Mutating a minibinder against a bacterial lysozyme

A tryptophan on a helix of the target, a lysozyme from Pseudomonadota, offered a broad aromatic surface to a 64-residue minibinder. Nearby lay aliphatic side chains and a stretch rich in serine and threonine. Every structure and binding outcome described here was computed, not measured.

Target sequence: MARILSQSDFNDVNVKAFLKLLRYCEHGKEDDGVYYVVYGGDRFTDTKEHPHIVVYDKSDKAKKHPHTPAGAYQITYSTWVGAKKLGVVSDFTPLQQDKLAVWIIASQDALDDVKAGHLEVAYGKLKGQWSSLPGASQSHVSAADAKARFDRYVAEYSKK

Starting binder: MSEEDEDLEFEFLKMMLKEVKNGKDKEEVLKKYLEKFKEKYKDDEGFLEEMENALKILFKAMVN

Predicted complex (target, then binder):
Amino acid sequence: MARILSQSDFNDVNVKAFLKLLRYCEHGKEDDGVYYVVYGGDRFTDTKEHPHIVVYDKSDKAKKHPHTPAGAYQITYSTWVGAKKLGVVSDFTPLQQDKLAVWIIASQDALDDVKAGHLEVAYGKLKGQWSSLPGASQSHVSAADAKARFDRYVAEYSKK
Amino acid sequence: MSEEDEDLEFEFLKMMLKEVKNGKDKEEVLKKYLEKFKEKYKDDEGFLEEMENALKILFKAMVN
Repeated sequence: MARILSQSDFNDVNVKAFLKLLRYCEHGKEDDGVYYVVYGGDRFTDTKEHPHIVVYDKSDKAKKHPHTPAGAYQITYSTWVGAKKLGVVSDFTPLQQDKLAVWIIASQDALDDVKAGHLEVAYGKLKGQWSSLPGASQSHVSAADAKARFDRYVAEYSKK
Repeated sequence: MSEEDEDLEFEFLKMMLKEVKNGKDKEEVLKKYLEKFKEKYKDDEGFLEEMENALKILFKAMVN
């Protein structure tokens, strides 16, 4: 049976703040336009489904390593299709992207760590999924900057 | 990624879940099926890395 998220999981202030931090780590910005980008920077508009746009890095001249990440959390097509087949998500709207990200966090046993604000523990569990997190292989955000941002986002979401 | 690859990946997930339901250790089941998947696509890697990652996420979500 697929893991069932409660509304309290999704509404948790620390969860919301962590998702915003994750979007910043992935994109280097805080605006909602990140929900509509594909790997490599092109955009999509139809959110009925994951866009399934295949991109190859310029260095991959033999085209051996296709990339399909899309949206705010750079989720691959394979992951989205599987989650849809399991009934976890029904489209690729921003709300469903957030739901899928939380579901992935829970699948890696990091949801309680995020809810507790234990960022370093969460990063350790999640860096295999999101290589942009502090301490991960493609990180561009220091642990100190990430902490400062997280605390600011928590304050913002606490005011509603 | 082709529809056939999507279908195979989901069939592996179903087989893995059945093995866990039948009492097999979930970590051993995951290791077993990732190895099978890698061997099947050994000479035609395409989306292999993304498919393996998806299988891991989906399986862990269903058994944790």

In the starting model, the binder's first helix lay against target Y77, V81, K85 and L86. Its third helix ran from target T68 and T76 to W103 and I104, with the preceding loop resting on target loops. Each step tested a mutation against the parent sequence, meaning the best design up to that point.

The first step was E9M, in the binder's first helix, where the glutamate only grazed target S78. Computed against the parent sequence, the mutation was negative for binding and was dropped. The methionine found no steady partner. Some contacts appeared elsewhere, but binder E6 lost its hydrogen bond to target Y77 and binder F47 left target V54 and P66, losses that may have outweighed the gains.

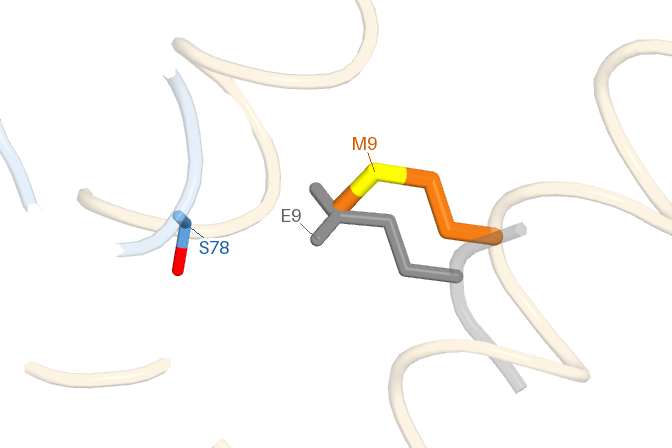
E9M beside target S78, with the old side chain in gray, the new one in orange and the target in blue. Throughout, dashed lines are the polar contacts of just the one model drawn; the text counts only contacts that most of the models share.

E6M replaced a glutamate that hydrogen-bonded to target Y77 and rested against V81. According to the prediction, this variant bound better than the parent sequence, and it was carried forward. The methionine lay across target Y77, S78 and V81. A flexible, nonpolar chain probably suited the tyrosine and valine better than a carboxylate, which is costly to pull out of water.

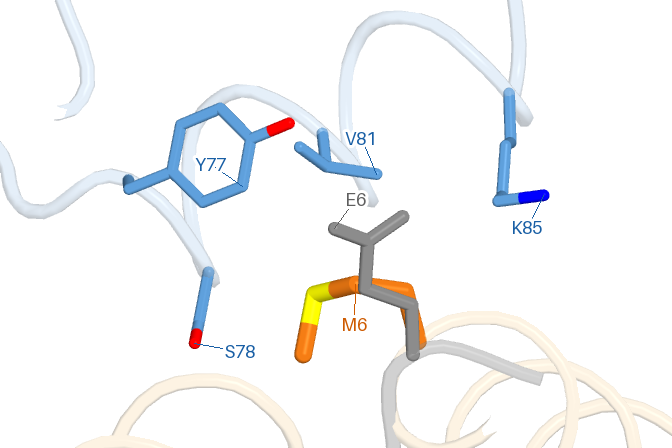
E6M with target Y77, S78, V81 and K85.

K60E reversed a charge in the third helix, where the lysine brushed target S107 and Q108. The predicted call was essentially no change in binding, so the lysine stayed. The glutamate formed a hydrogen bond to target Q108. Such a bond at the rim of an interface may simply replace one to water, leaving little net benefit.

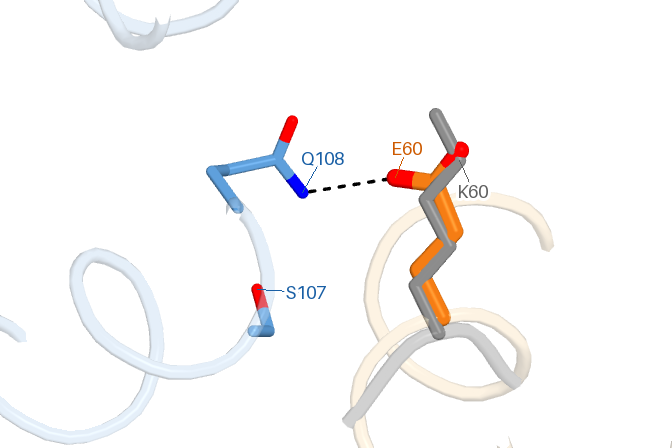
K60E with target S107 and Q108.

M51L changed a third-helix methionine that made only glancing contact with target S78. The short version was likely better binding, and the leucine joined E6M in the parent sequence. It touched the serine just as lightly, but binder M1 now packed against target S78 and the backbone of binder E50 hydrogen-bonded to it. The benefit may have been indirect, with the less flexible leucine helping its neighbors settle.

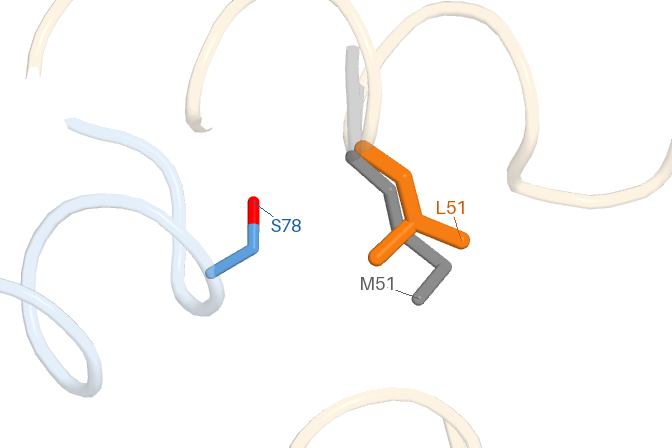
M51L beside target S78.

E45P put proline in the loop before the third helix, replacing a glutamate with no lasting target contact. Modelled binding was greatly diminished, and the mutation was discarded. The proline met target H65, while binder A54 lost its packing on target T79. Proline restricts the backbone, so it may have changed how the loop led into the helix.

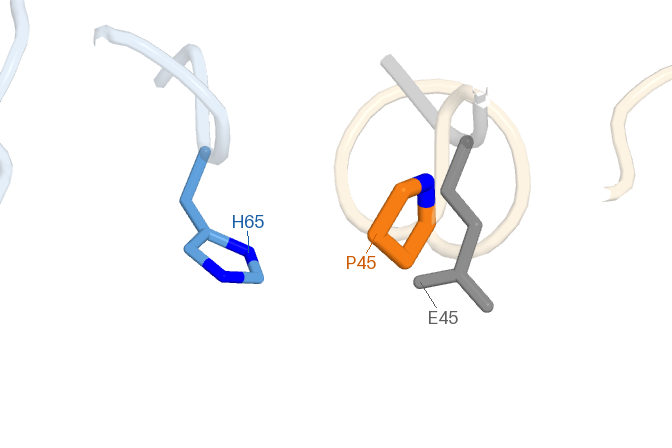
E45P beside target H65.

L13W enlarged a first-helix leucine that leaned on target L86. The computed comparison with the parent sequence was strongly negative for binding, and leucine was retained. Tryptophan reached the same partner and no other, while binder A54 and I57 both came away from target T79. The bulky ring plausibly disturbed the seating of the third helix.

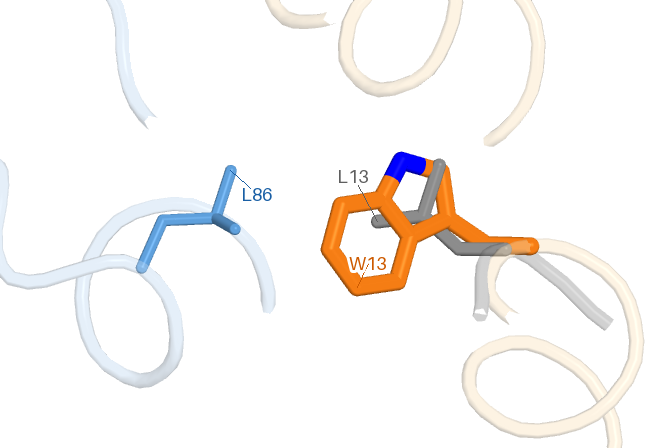
L13W beside target L86.

The next step tried E9M on the parent sequence that now carried E6M and M51L, with the glutamate still skimming target S78. This variant was predicted to bind better, and it was adopted. Methionine itself hardly touched the serine. However, binder F10 gained packing on target V81 and G82, and binder E50 gained a hydrogen bond to the backbone of target T68. Meanwhile, binder D7 lost its salt bridge to target K85, and binder F10 and L13 left target L86. The effect seemed to depend on how the surrounding residues rearranged, which would explain why the same mutation had fared worse in the starting design.

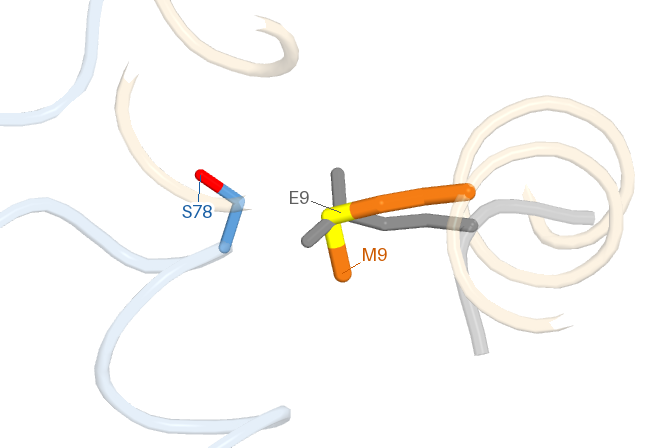
E9M beside target S78.

F10E placed an acid where the binder's phenylalanine covered target V81, G82 and K85. The prediction called for reduced binding, so the parent sequence stood. Glutamate packed against target K85 and formed a salt bridge with it, but did not cover the valine or glycine. An exposed ion pair apparently could not make up for a ring lying over that patch, where glycine leaves room for a close approach.

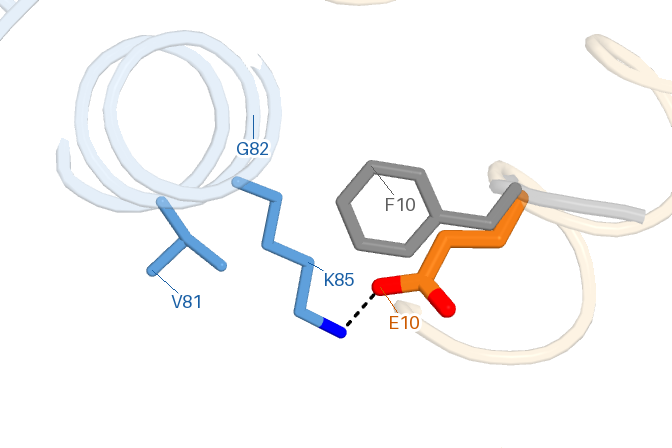
F10E with target V81, G82 and K85.

E50D shortened a third-helix glutamate that hydrogen-bonded to the side chains and backbones of target T68 and S78, and packed against these residues and T76. In short, binding was likely much worse, and the mutation was rejected. Aspartate kept a hydrogen bond to target T68 and contact with T76, and its own backbone bonded to S78, but the bonds to the target's backbone were gone. Since the charge was unchanged, the loss of reach was the likely cause.

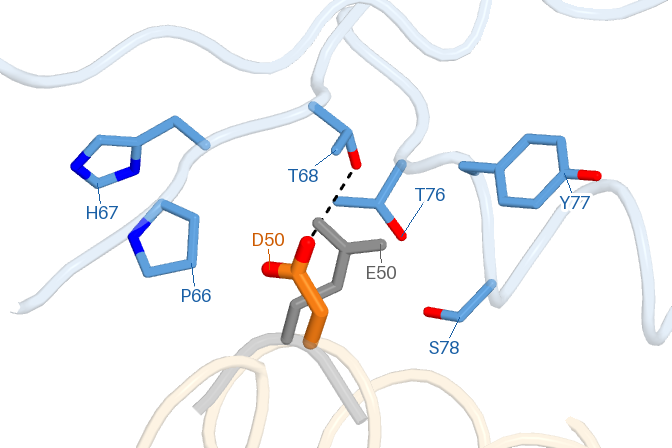
E50D with target P66, H67, T68, T76, Y77 and S78.

F47L removed the aromatic ring from a binder loop residue that sat against target V54 and P66. Predicted binding was sharply diminished, and phenylalanine stayed. Leucine only grazed target P66. Binder E45 gained a hydrogen bond to target H65, but binder M1 lost its bond to target H52, as did binder E50 to the backbone of target T68. Leucine was probably too small to span this surface.

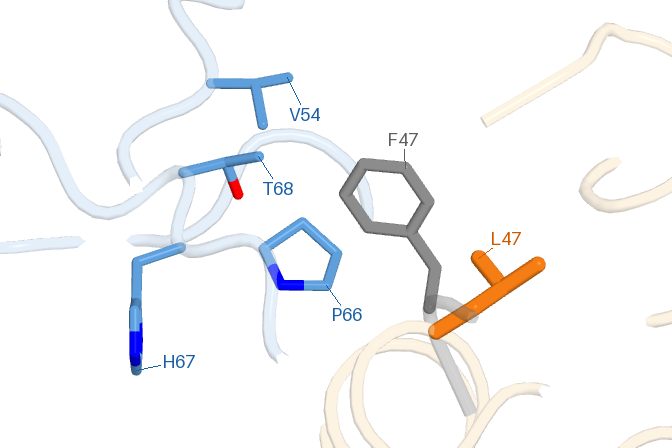
F47L with target V54, P66, H67 and T68.

L51F introduced a ring in place of the binder leucine lying at the edge of target S78. Computed against the parent sequence, it was strongly negative for binding and was not kept. Phenylalanine did pack on the serine, but binder F10 left target V81, and the hydrogen bonds from binder M1 to target H52 and from binder E50 to the target T68 backbone disappeared. Together with M51L, this suggested that a compact side chain here let the surrounding contacts form best.

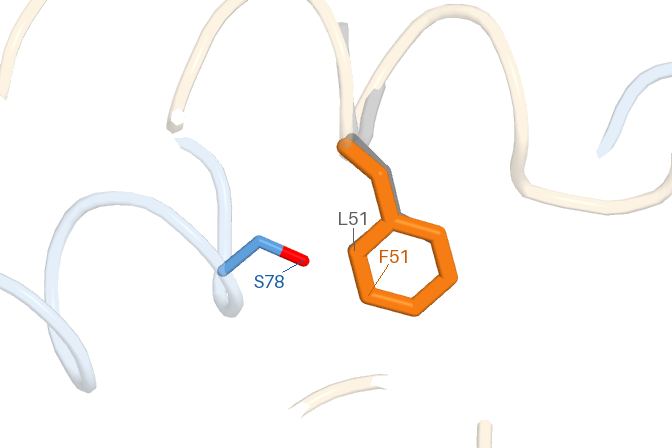
L51F beside target S78.

K60A trimmed the binder lysine that lightly touched target S107 and Q108. According to the prediction, the variant bound worse than the parent sequence, and it was set aside. Alanine packed on target S107, while the distant binder E50 lost its bond to the backbone of target T68. The local contacts did not explain the result, although the tolerance for glutamate hinted that a long polar side chain mattered more than the sign of its charge.

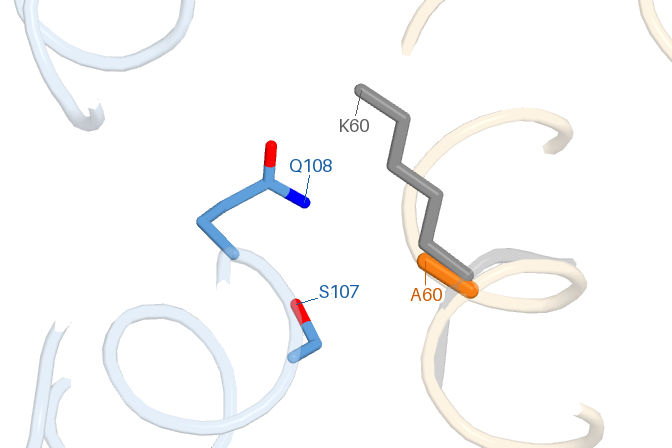
K60A with target S107 and Q108.

L58Y changed a third-helix leucine nestled against target G82 and W103. The predicted call was a large reduction in binding, so leucine remained. Tyrosine packed against target T79, G82, A83, L86 and W103, and hydrogen-bonded to the backbones of T79 and A83. Yet binder E50 lost its side-chain bonds to target S78, and binder F10 left target V81. Making room for the ring may have displaced contacts worth more than those it added.

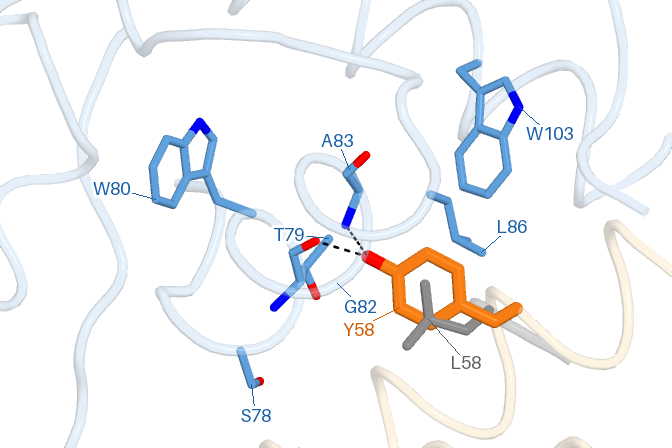
L58Y with target S78, T79, W80, G82, A83, L86 and W103.

M1H altered the binder's first residue, which packed on target S78 and hydrogen-bonded through its backbone to target H52. The verdict was likely worse binding, and methionine was retained. Histidine made only faint contact with either partner, while binder E50 lost hydrogen bonds to target S78 and binder F10 again left target V81. The stiffer, more polar ring probably fitted less readily beside the serine.

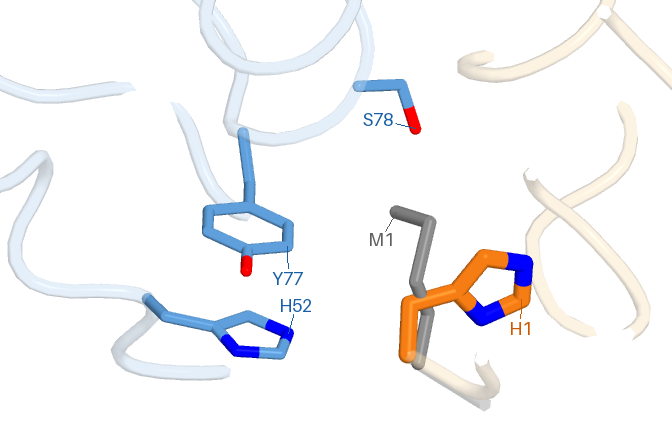
M1H with target H52, Y77 and S78.

E50M substituted a nonpolar chain of similar length for the glutamate engaging target T68, T76 and S78. Expected binding was greatly diminished, and the mutation was dropped. The model gave no reliable placement, so no new contacts could be read from it. Taken with E50D, the result suggested that this site needed both reach and a carboxylate to accept hydrogen bonds.

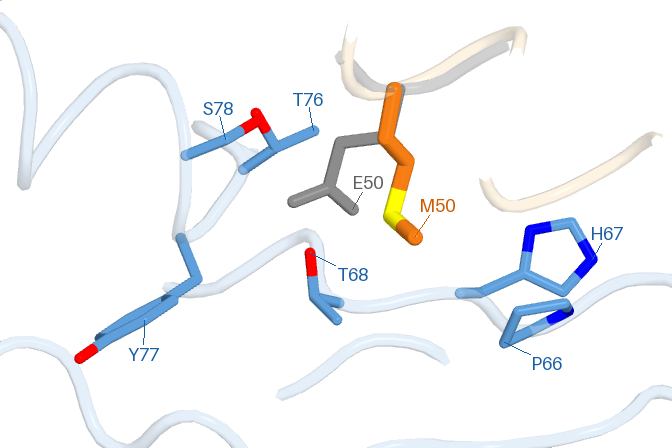
E50M with target P66, H67, T68, T76, Y77 and S78.

I57K put a positive charge in place of a third-helix isoleucine resting on target W103 and I104. The computed outcome against the parent sequence was strongly negative for binding, and isoleucine stayed. Lysine touched target T79, I104 and Q129, but not W103. It hydrogen-bonded to target Q129 while binder N53 lost its own bond there. It thus seemed to give up nonpolar cover of the tryptophan merely to exchange one polar contact for another.

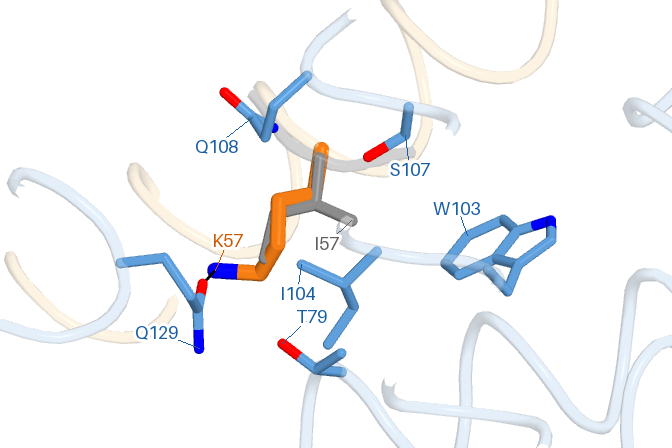
I57K with target T79, W103, I104, S107, Q108 and Q129.

The best design overall carried E6M, E9M and M51L. It was predicted to bind far better than the starting binder, and its interface was modelled with confidence.

Final binder: MSEEDMDLMFEFLKMMLKEVKNGKDKEEVLKKYLEKFKEKYKDDEGFLEELENALKILFKAMVN

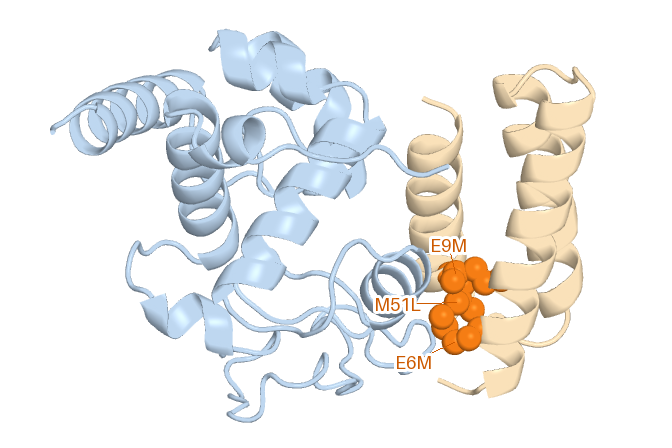
The whole final complex, with the target in pale blue, the binder in pale orange and side chains that differ from the start as orange spheres.

The predictions favored a precise polar anchor surrounded by nonpolar packing. The anchor was glutamate at binder position 50, long enough to bond with the hydroxyls and backbones of target T68 and S78. Aromatic rings were preferred at binder position 47, against target V54 and P66, and at position 10, over target V81, G82 and K85. Branched aliphatic residues at binder positions 57 and 58 suited target W103, and flexible methionines at positions 1 and 6 suited the surface around target S78. Leucine at binder position 51 and methionine at position 9 helped with little direct contact, the latter only in the design already carrying E6M and M51L.

The models disfavored shortening the anchor or making it nonpolar, placing charges at binder positions 10 and 57, putting proline at 45, trimming 60 to alanine, and adding bulky rings at 13, 51 or 58. Extra contacts at the mutated residue were a poor guide to predicted binding, because they often came with losses elsewhere in the interface.